A histidine in one of the target's loops lay at the heart of the binding site, with a second histidine just beyond it and arginine and lysine side chains around them. The target was a molybdopterin-guanine dinucleotide biosynthesis protein B (MobB) domain-containing protein from a Bacteroidota bacterium, and the binder was a helical minibinder of 63 residues. All structures and binding effects described here were computed, and none was measured in the laboratory.

Target sequence: MKKAPKTIIISGTTRNVGKTTFACQLIEKYKSEGVTAIKISPHFHNLNSDADIIFSNNDFIIIKEHNFDGNKDSSRMLNAGAKEVFFIMTKDENLDEIVNYLFNIIDINTRIIIESAAIRRYIEPVFFYLLYNDEYSNIKHQNIDLDKFVDLRINSKDIL

Starting binder sequence: NLNLTPEQRELAESIADDIMDYVEPDESLEDIRAQARQAAIDDGVNPDAVLAAVDELYEEGRQ

Modelled complex:
Amino acid sequence: MKKAPKTIIISGTTRNVGKTTFACQLIEKYKSEGVTAIKISPHFHNLNSDADIIFSNNDFIIIKEHNFDGNKDSSRMLNAGAKEVFFIMTKDENLDEIVNYLFNIIDINTRIIIESAAIRRYIEPVFFYLLYNDEYSNIKHQNIDLDKFVDLRINSKDIL
Amino acid sequence: NLNLTPEQRELAESIADDIMDYVEPDESLEDIRAQARQAAIDDGVNPDAVLAAVDELYEEGRQ
């Protein structure tokens, strides 16, 4: 497990608990340090023809985000002032390889904000957040092994 | 309602949530549904349940 002393990991119990809003608040807070933001999807999206593909194989795709327009999470992170934003499409089983690749191109000691629960299995961050709402207050079942690593729990009503 | 168990409903909603988190600003509902259907098949989850959840989330995002 890699120690990332200035990395913050953000997870949520469901959609719309404020994960990206909170990530953007942290990006804005730390932007003078130079923030790398990362969002990880367990499912694959279609790629635009102008996507900046950093790495692609049969198992996962790493994209650097350049588009400030629209409401997608990676664009919002750019607008919040992140120095660079990566969007990663992968199954959880490939995350160890992805972490090794990323830290060959990103300094592990820089300010990094990651929206992903599963990456906590491979990175020891400075903080691991779980955002929740009144309807869904518990970590997702597939991530129950990570519940013991949650440092702070934040109700979505305190963010949104 | 598709006569889903609570577990089946949770799985379908989780897939729909993941797909909708990554929607591009100009993506059509047709393209979103295609991606969601494939994700459901890949995970062995009822595709109709996933699509119903996607449709609901899409309509909420337009309001």

In the starting model, that histidine, the target's His43, was surrounded by Ile15 and Asp18 from the binder's first helix and Ala39 and Asp43 from its second. Binder Tyr22 lay against the target's His45 and Phe87, while binder Asp17 and Leu57 flanked the target's Arg15. Each variant was made from the running best, initially this design, and compared with it.

E59A left predicted binding essentially unchanged and was not kept. Position 59, in the binder's third helix, had no lasting contact with the target as either glutamate or alanine, so removing its charge cost no direct interaction.

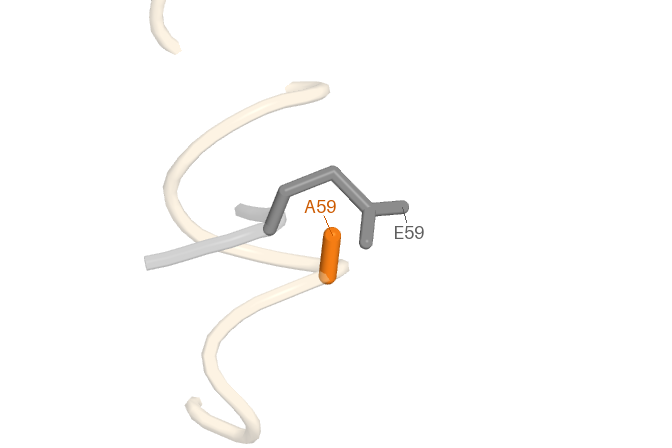
E59A, with no target residue near enough to draw; in the close-ups, old side chains are gray, new ones orange and target residues blue. In every panel, a dashed line is a polar contact in that particular model; only those that persist from model to model count as bonds in the text.

The D18R/E24Q variant was predicted to bind more weakly and was dropped. Binder Asp18 had rested against the target's Pro42 and His43, and Glu24, in the loop after the first helix, had formed a salt bridge with the target's Lys72. The variant could not be placed reliably. Losing acidic groups beside a lysine-rich surface may have been responsible, though the changes could not be separated.

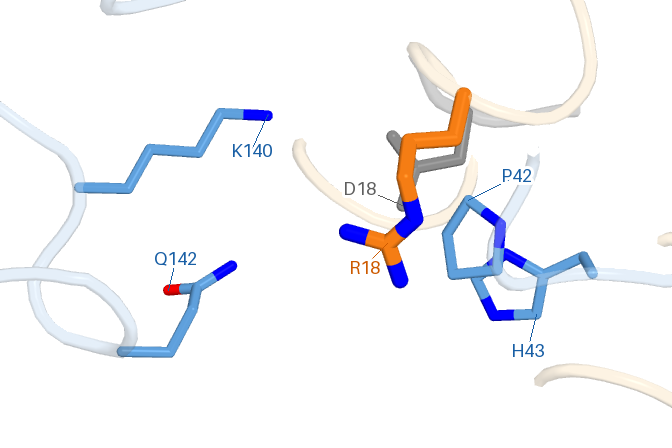
D18R, with the variant laid onto the earlier pose, near target Pro42, His43, Lys140 and Gln142.

With I19N/D21N, the modelled interface deteriorated, and the pair was set aside. In the first helix, Ile19 had made a backbone hydrogen bond to the target's His45, and Asp21 a salt bridge with the target's Lys19, despite lying near the like-charged target Asp73. No dependable pose emerged. The lost charge pair, or a polar amide in place of a hydrophobic side chain, could each have contributed.

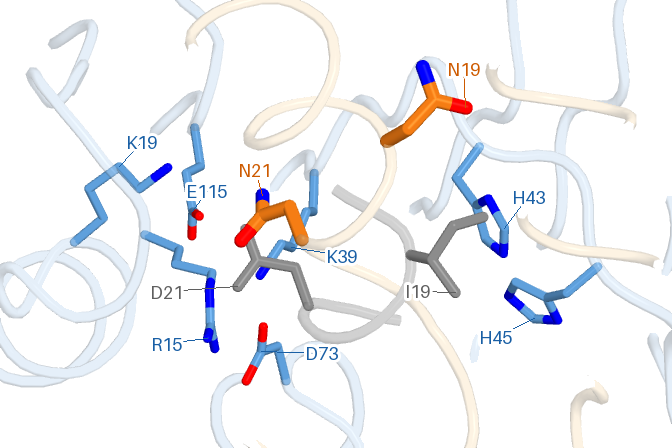
D21N and I19N, with target residues including Lys19, His43, His45 and Asp73.

E24M was expected to have little effect on affinity and was not adopted. The salt bridge to the target's Lys72 disappeared, but the methionine settled against the target's Asn46 and Asn48, and binder Glu27 gained a hydrogen bond to that same Asn46. The new contacts apparently made up for the old.

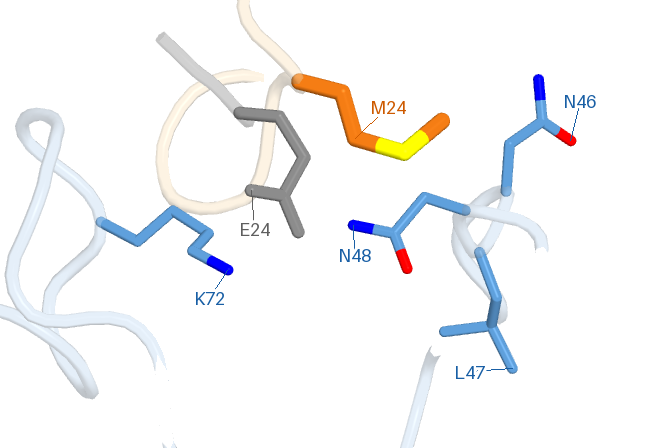
E24M beside target Asn46, Leu47, Asn48 and Lys72.

For S14Q/Y22N/V23F, predicted binding was about level with the running best, which stayed in place. The pose shifted, and binder Gln14 hydrogen-bonded to the target's Gln142. Asn22 gave up the tyrosine's packing with the target's His45 and Phe87 for contact with Ser41 and a backbone hydrogen bond to His45, while Phe23 found no steady partner. Binder Ile15 and Asp18 lost their packing against the target's His43, but binder Asp21 gained a salt bridge with its Lys140. One set of interactions seemed to have been traded for a comparable one.

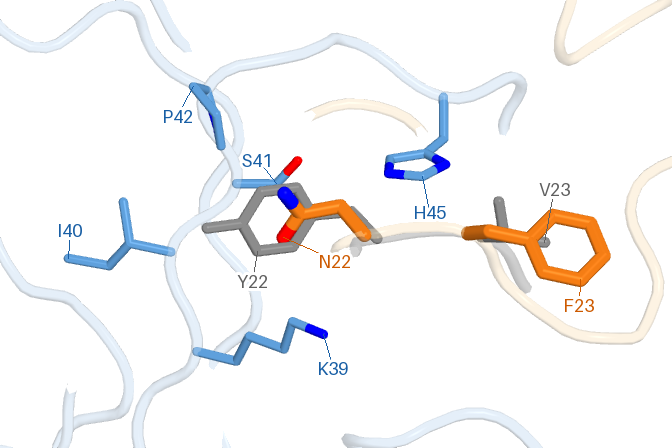
Y22N and V23F, with the old binder laid onto the new pose, near target Ser41, Pro42 and His45.

S14E was predicted to bind more tightly and became the running best. The serine, in the first helix, had only grazed the target's Lys140 and Gln142, whereas glutamate formed a salt bridge with Lys140. Its reach and negative charge probably suited this basic edge of the site, outweighing the loss of contact between binder Leu57 and the target's Arg15.

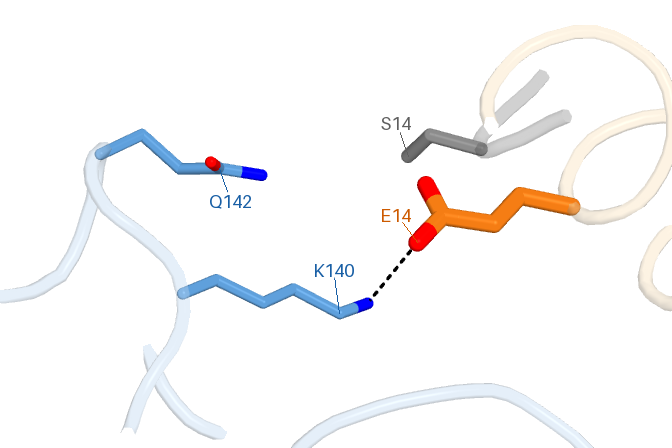
S14E beside target Lys140 and Gln142.

D18H was expected to reduce affinity sharply and was rejected. In the running best, binder Asp18 hydrogen-bonded to the target's Ser41 and His43 and fitted against Pro42 and His43. With histidine there, the model gave no trustworthy placement. A compact carboxylate can accept hydrogen bonds from several directions, and a bulkier, largely neutral ring presumably could not do the same. The earlier variant with arginine here was consistent with that reading.

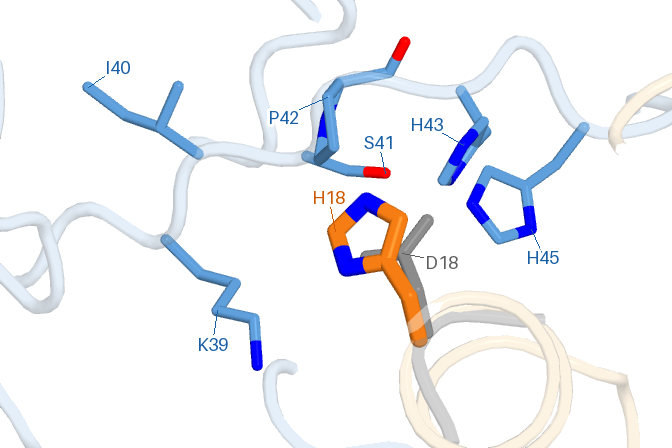
D18H, with the variant laid onto the earlier pose, near target Ser41, Pro42, His43 and His45.

The combination E13L/I19A/Q35Y was predicted to bind much more weakly and went no further. Binder Glu13 had formed a salt bridge with the target's Arg15, Ile19 had lightly touched both target histidines, and Gln35, in the second helix, had hydrogen-bonded to the backbone of the target's Asn46. The variant's position was uncertain. Removing those polar links while shrinking a hydrophobic side chain offered several possible causes.

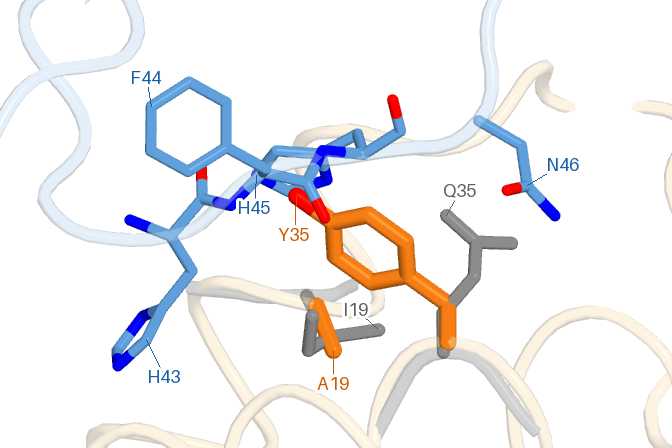
Q35Y and I19A, with the variant laid onto the earlier pose, near target His43, Phe44, His45 and Asn46.

After E27M/Q35I, the modelled interface deteriorated severely, with no reliable pose, and neither change was kept. Binder Glu27, in the loop, had no steady partner in the running best. Suspicion therefore fell more on position 35, where isoleucine could not supply glutamine's side-chain hydrogen bond to the target's Asn46 backbone, although this change was not tested alone.

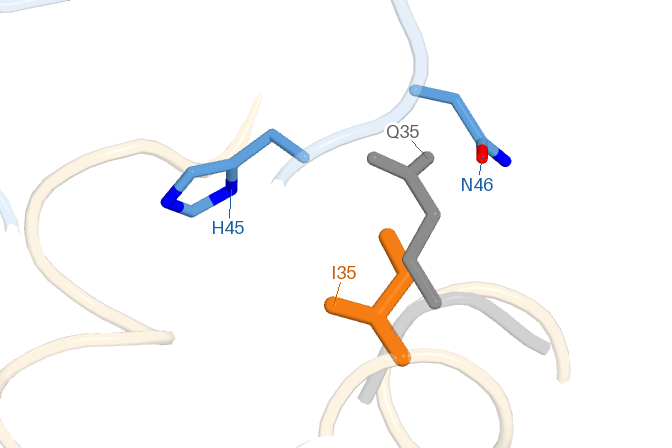
Q35I beside target His45 and Asn46.

E24M/L57F was expected to enhance affinity, and both changes were carried forward. Binder Met24 exchanged the glutamate's salt bridge with the target's Lys72, and its hydrogen bonds to Asn48 and Asn67, for packing against Leu47, Asn48 and Lys72. In the binder's third helix, Phe57 reached the target's Arg15, which leucine had ceased to touch. Binder Asp18 and Glu27 also gained hydrogen bonds to the target's His45 and Asn46, respectively. Aromatic rings pair well with arginine, and E24M alone had been neutral, but that was in an earlier background, so the gain could not be assigned to phenylalanine alone.

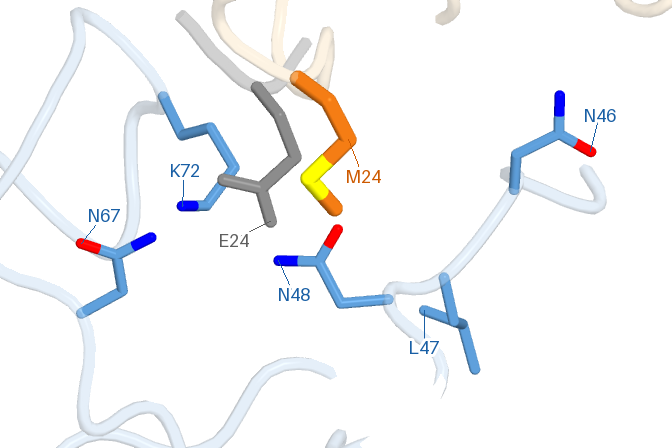
E24M among target Asn46, Leu47, Asn48, Asn67 and Lys72.

With M20L/V23A/G61S, the modelled interface improved, giving a new running best. None of the new side chains held a contact with the target, and of the old ones only Val23 had brushed its Lys72. Nearby, binder Tyr22 gained contact with the target's Met89. Binder Asp21 lost a salt bridge to the target's Lys39, came to rest against Lys72, and exchanged its backbone-to-backbone hydrogen bond with Asp73 for one from its side chain. The benefit was presumably indirect, perhaps through the seating of the end of the first helix.

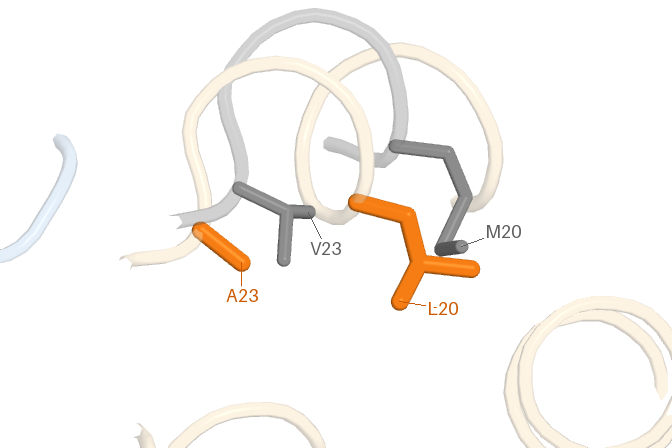
V23A and M20L, with no target residue near enough to draw.

The Y22F/Q35H variant was predicted to bind far more weakly and was discarded. Binder Tyr22 had nestled among the target's His45, Leu47, Lys72, Phe87 and Met89, with Gln35 against His45 and Asn46. The variant adopted a different pose, with Phe22 against the target's Pro42, Thr90, Leu95 and Ala118, and His35 hydrogen-bonded to its Asp92 and the Pro42 backbone. These contacts appeared to be poor replacements, but which change displaced the binder was unclear.

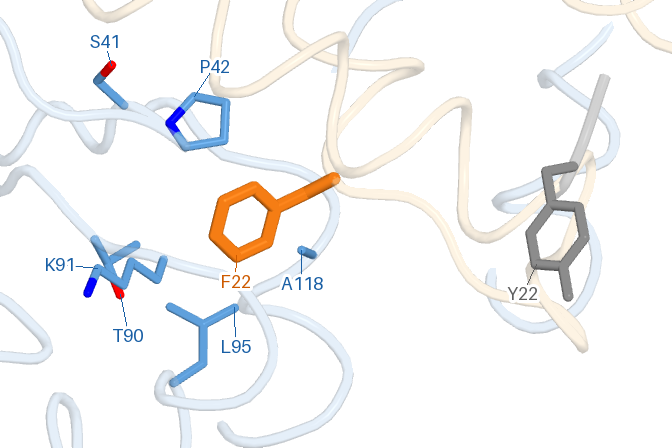
Y22F, with the old binder laid onto the new pose, near target Pro42, Thr90, Leu95 and Ala118.

E10D/D17K, both in the first helix, was expected to reduce affinity greatly and was not retained. Glu10 had hydrogen-bonded to the target's Thr14 and leaned on its Tyr136, whereas the shorter aspartate scarcely reached Tyr136. Lys17 lost the aspartate's salt bridge with the target's Arg15 and brought a like charge to that region. Binder Asp21 also let go of the target's Lys72 and Asp73. New links from binder Tyr22 to the target's Ser74 and from binder Asp42 to its Lys91 evidently did not compensate.

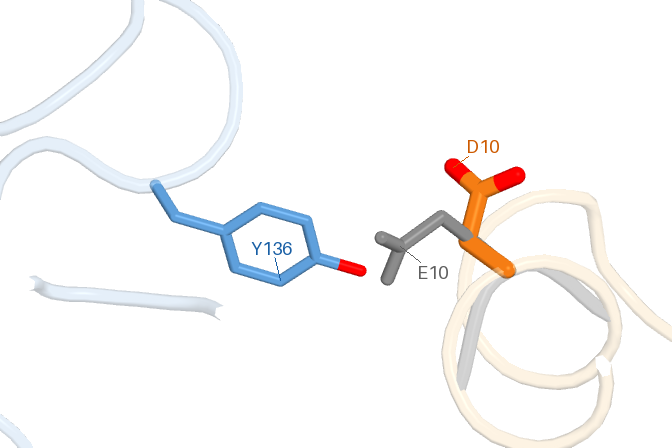
E10D, with the old binder laid onto the new pose, beside target Tyr136.

E27R/D31Y was predicted to bind much more weakly, leaving the running best as it was. Binder Glu27 had hydrogen-bonded to the target's Asn46, which Asp31, in the second helix, only skimmed. No convincing pose was found. Replacing these acids with larger side chains may have crowded the target's loop or spoiled the charge match.

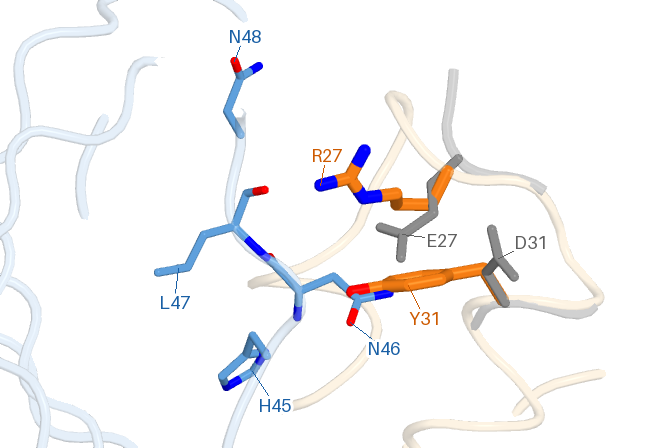
E27R and D31Y, with the variant laid onto the earlier pose, near target His45, Asn46, Leu47 and Asn48.

Q8E/L11Q was expected to enhance affinity and became the running best. Neither position, early in the first helix, made a lasting contact with the target before or after, so the contacts did not explain the gain. The added negative charge might have complemented the basic site at a distance.

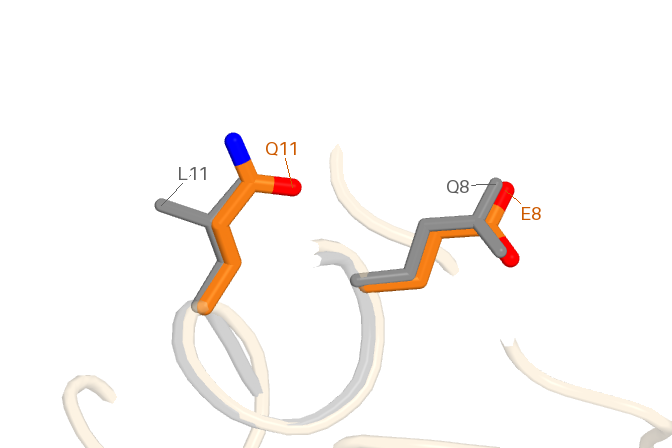
Q8E and L11Q, with no target residue near enough to draw.

Under I19L/Y22F, the modelled interface deteriorated markedly, and the variant, which had no reliable pose, was dropped. Binder Ile19 had lain against the target's His43, and Tyr22 had filled the pocket around its Phe87. Both changes were conservative, suggesting sensitivity to isoleucine's branching, tyrosine's hydroxyl or both. That hydroxyl had no identified hydrogen bond to the target in the running best, however, and asparagine had been tolerated at position 22 in a shifted pose.

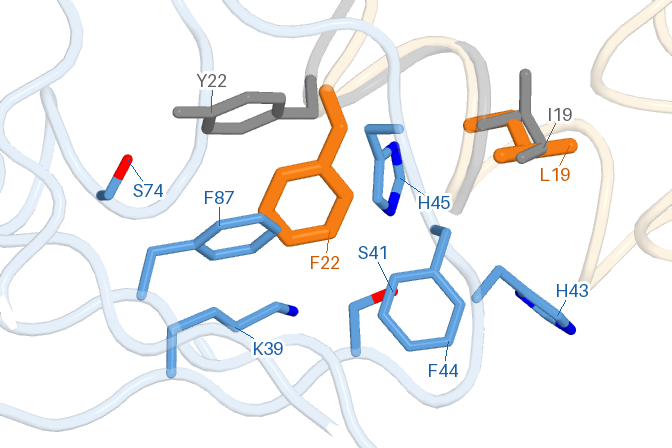
Y22F and I19L, with the variant laid onto the earlier pose, near target His43, His45, Ser74 and Phe87.

N1S/E59A made no appreciable difference to predicted binding and was not kept. Neither the binder's first residue nor position 59 engaged the target, before or after the changes.

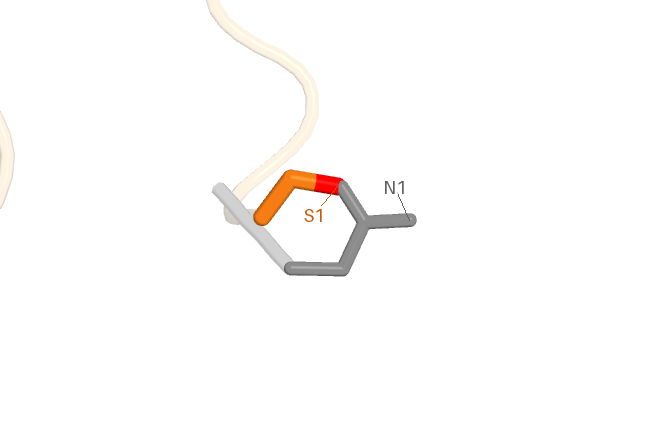
N1S, with no target residue near enough to draw.

E59A alone, in the current background, was likewise expected to leave affinity much the same and was not adopted. The position again made no steady contact with the target.

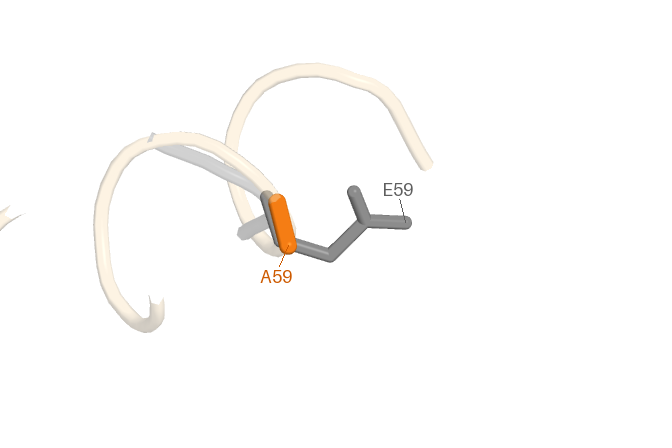
E59A, with no target residue near enough to draw.

The E13Y/D43Y variant was predicted to bind about as tightly as the running best and did not replace it. Binder Glu13 lost its salt bridge with the target's Arg15, and binder Asp43 lost both a hydrogen bond to the target's His43 and a salt bridge with its Lys91. Neither tyrosine found a steady partner. These losses did not explain the level outcome, and because the pose was different, it did not show that the acids were dispensable in the original arrangement.

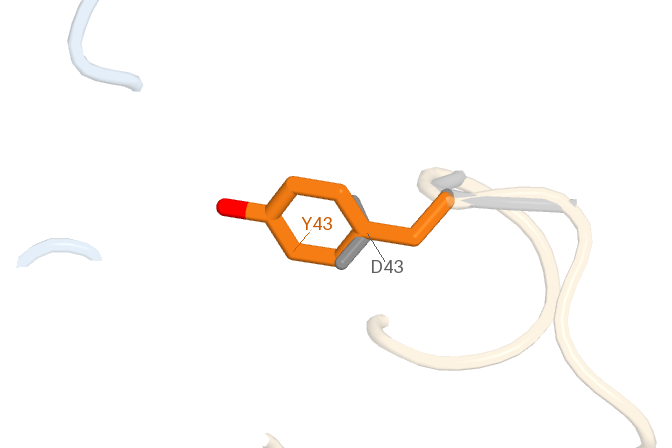
D43Y, with the old binder laid onto the new pose and no target residue near enough to draw.

The best design overall carried Q8E/L11Q/S14E/M20L/V23A/E24M/L57F/G61S. It was predicted to bind far more tightly than the starting design, and its interface was modelled with confidence.

Final binder sequence: NLNLTPEEREQAEEIADDILDYAMPDESLEDIRAQARQAAIDDGVNPDAVLAAVDEFYEESRQ

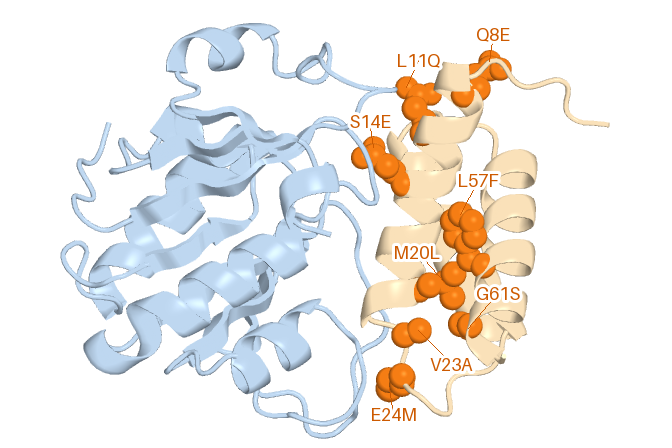
The final complex, with the target in pale blue, the binder in pale orange and side chains that differ from the start as orange spheres.

Taken together, the predictions favored a binder that presented an acidic first helix to this target. Binder Asp18 was central, hydrogen-bonding to the target's Ser41, His43 and His45, and Glu14 supplied a salt bridge to the target's Lys140. These positions had the clearest support, from single changes. Binder Glu13 and Asp17 paired with the target's Arg15, Glu10 reached its Thr14 and Tyr136, and binder Asp43 linked its His43 and Lys91.

Around these acids, the models favored hydrophobic Ile15, Ile19 and Ala39 on the binder to enclose the target's His43, Tyr22 in the pocket lined by the target's Phe87 and Met89, Met24 against its Leu47 and Asn48, and Phe57 against its Arg15. The target's Asn46 was met by hydrogen bonds from binder Glu27 and Gln35, and its Asp73 backbone by one from binder Asp21.

The predictions argued most directly against a bulky or basic replacement for binder Asp18. They also disfavored variants that put positive charge at binder positions 17 or 27, shortened Glu10, replaced Ile19 or Gln35, or put phenylalanine at 22, although each of these changes was seen only alongside others.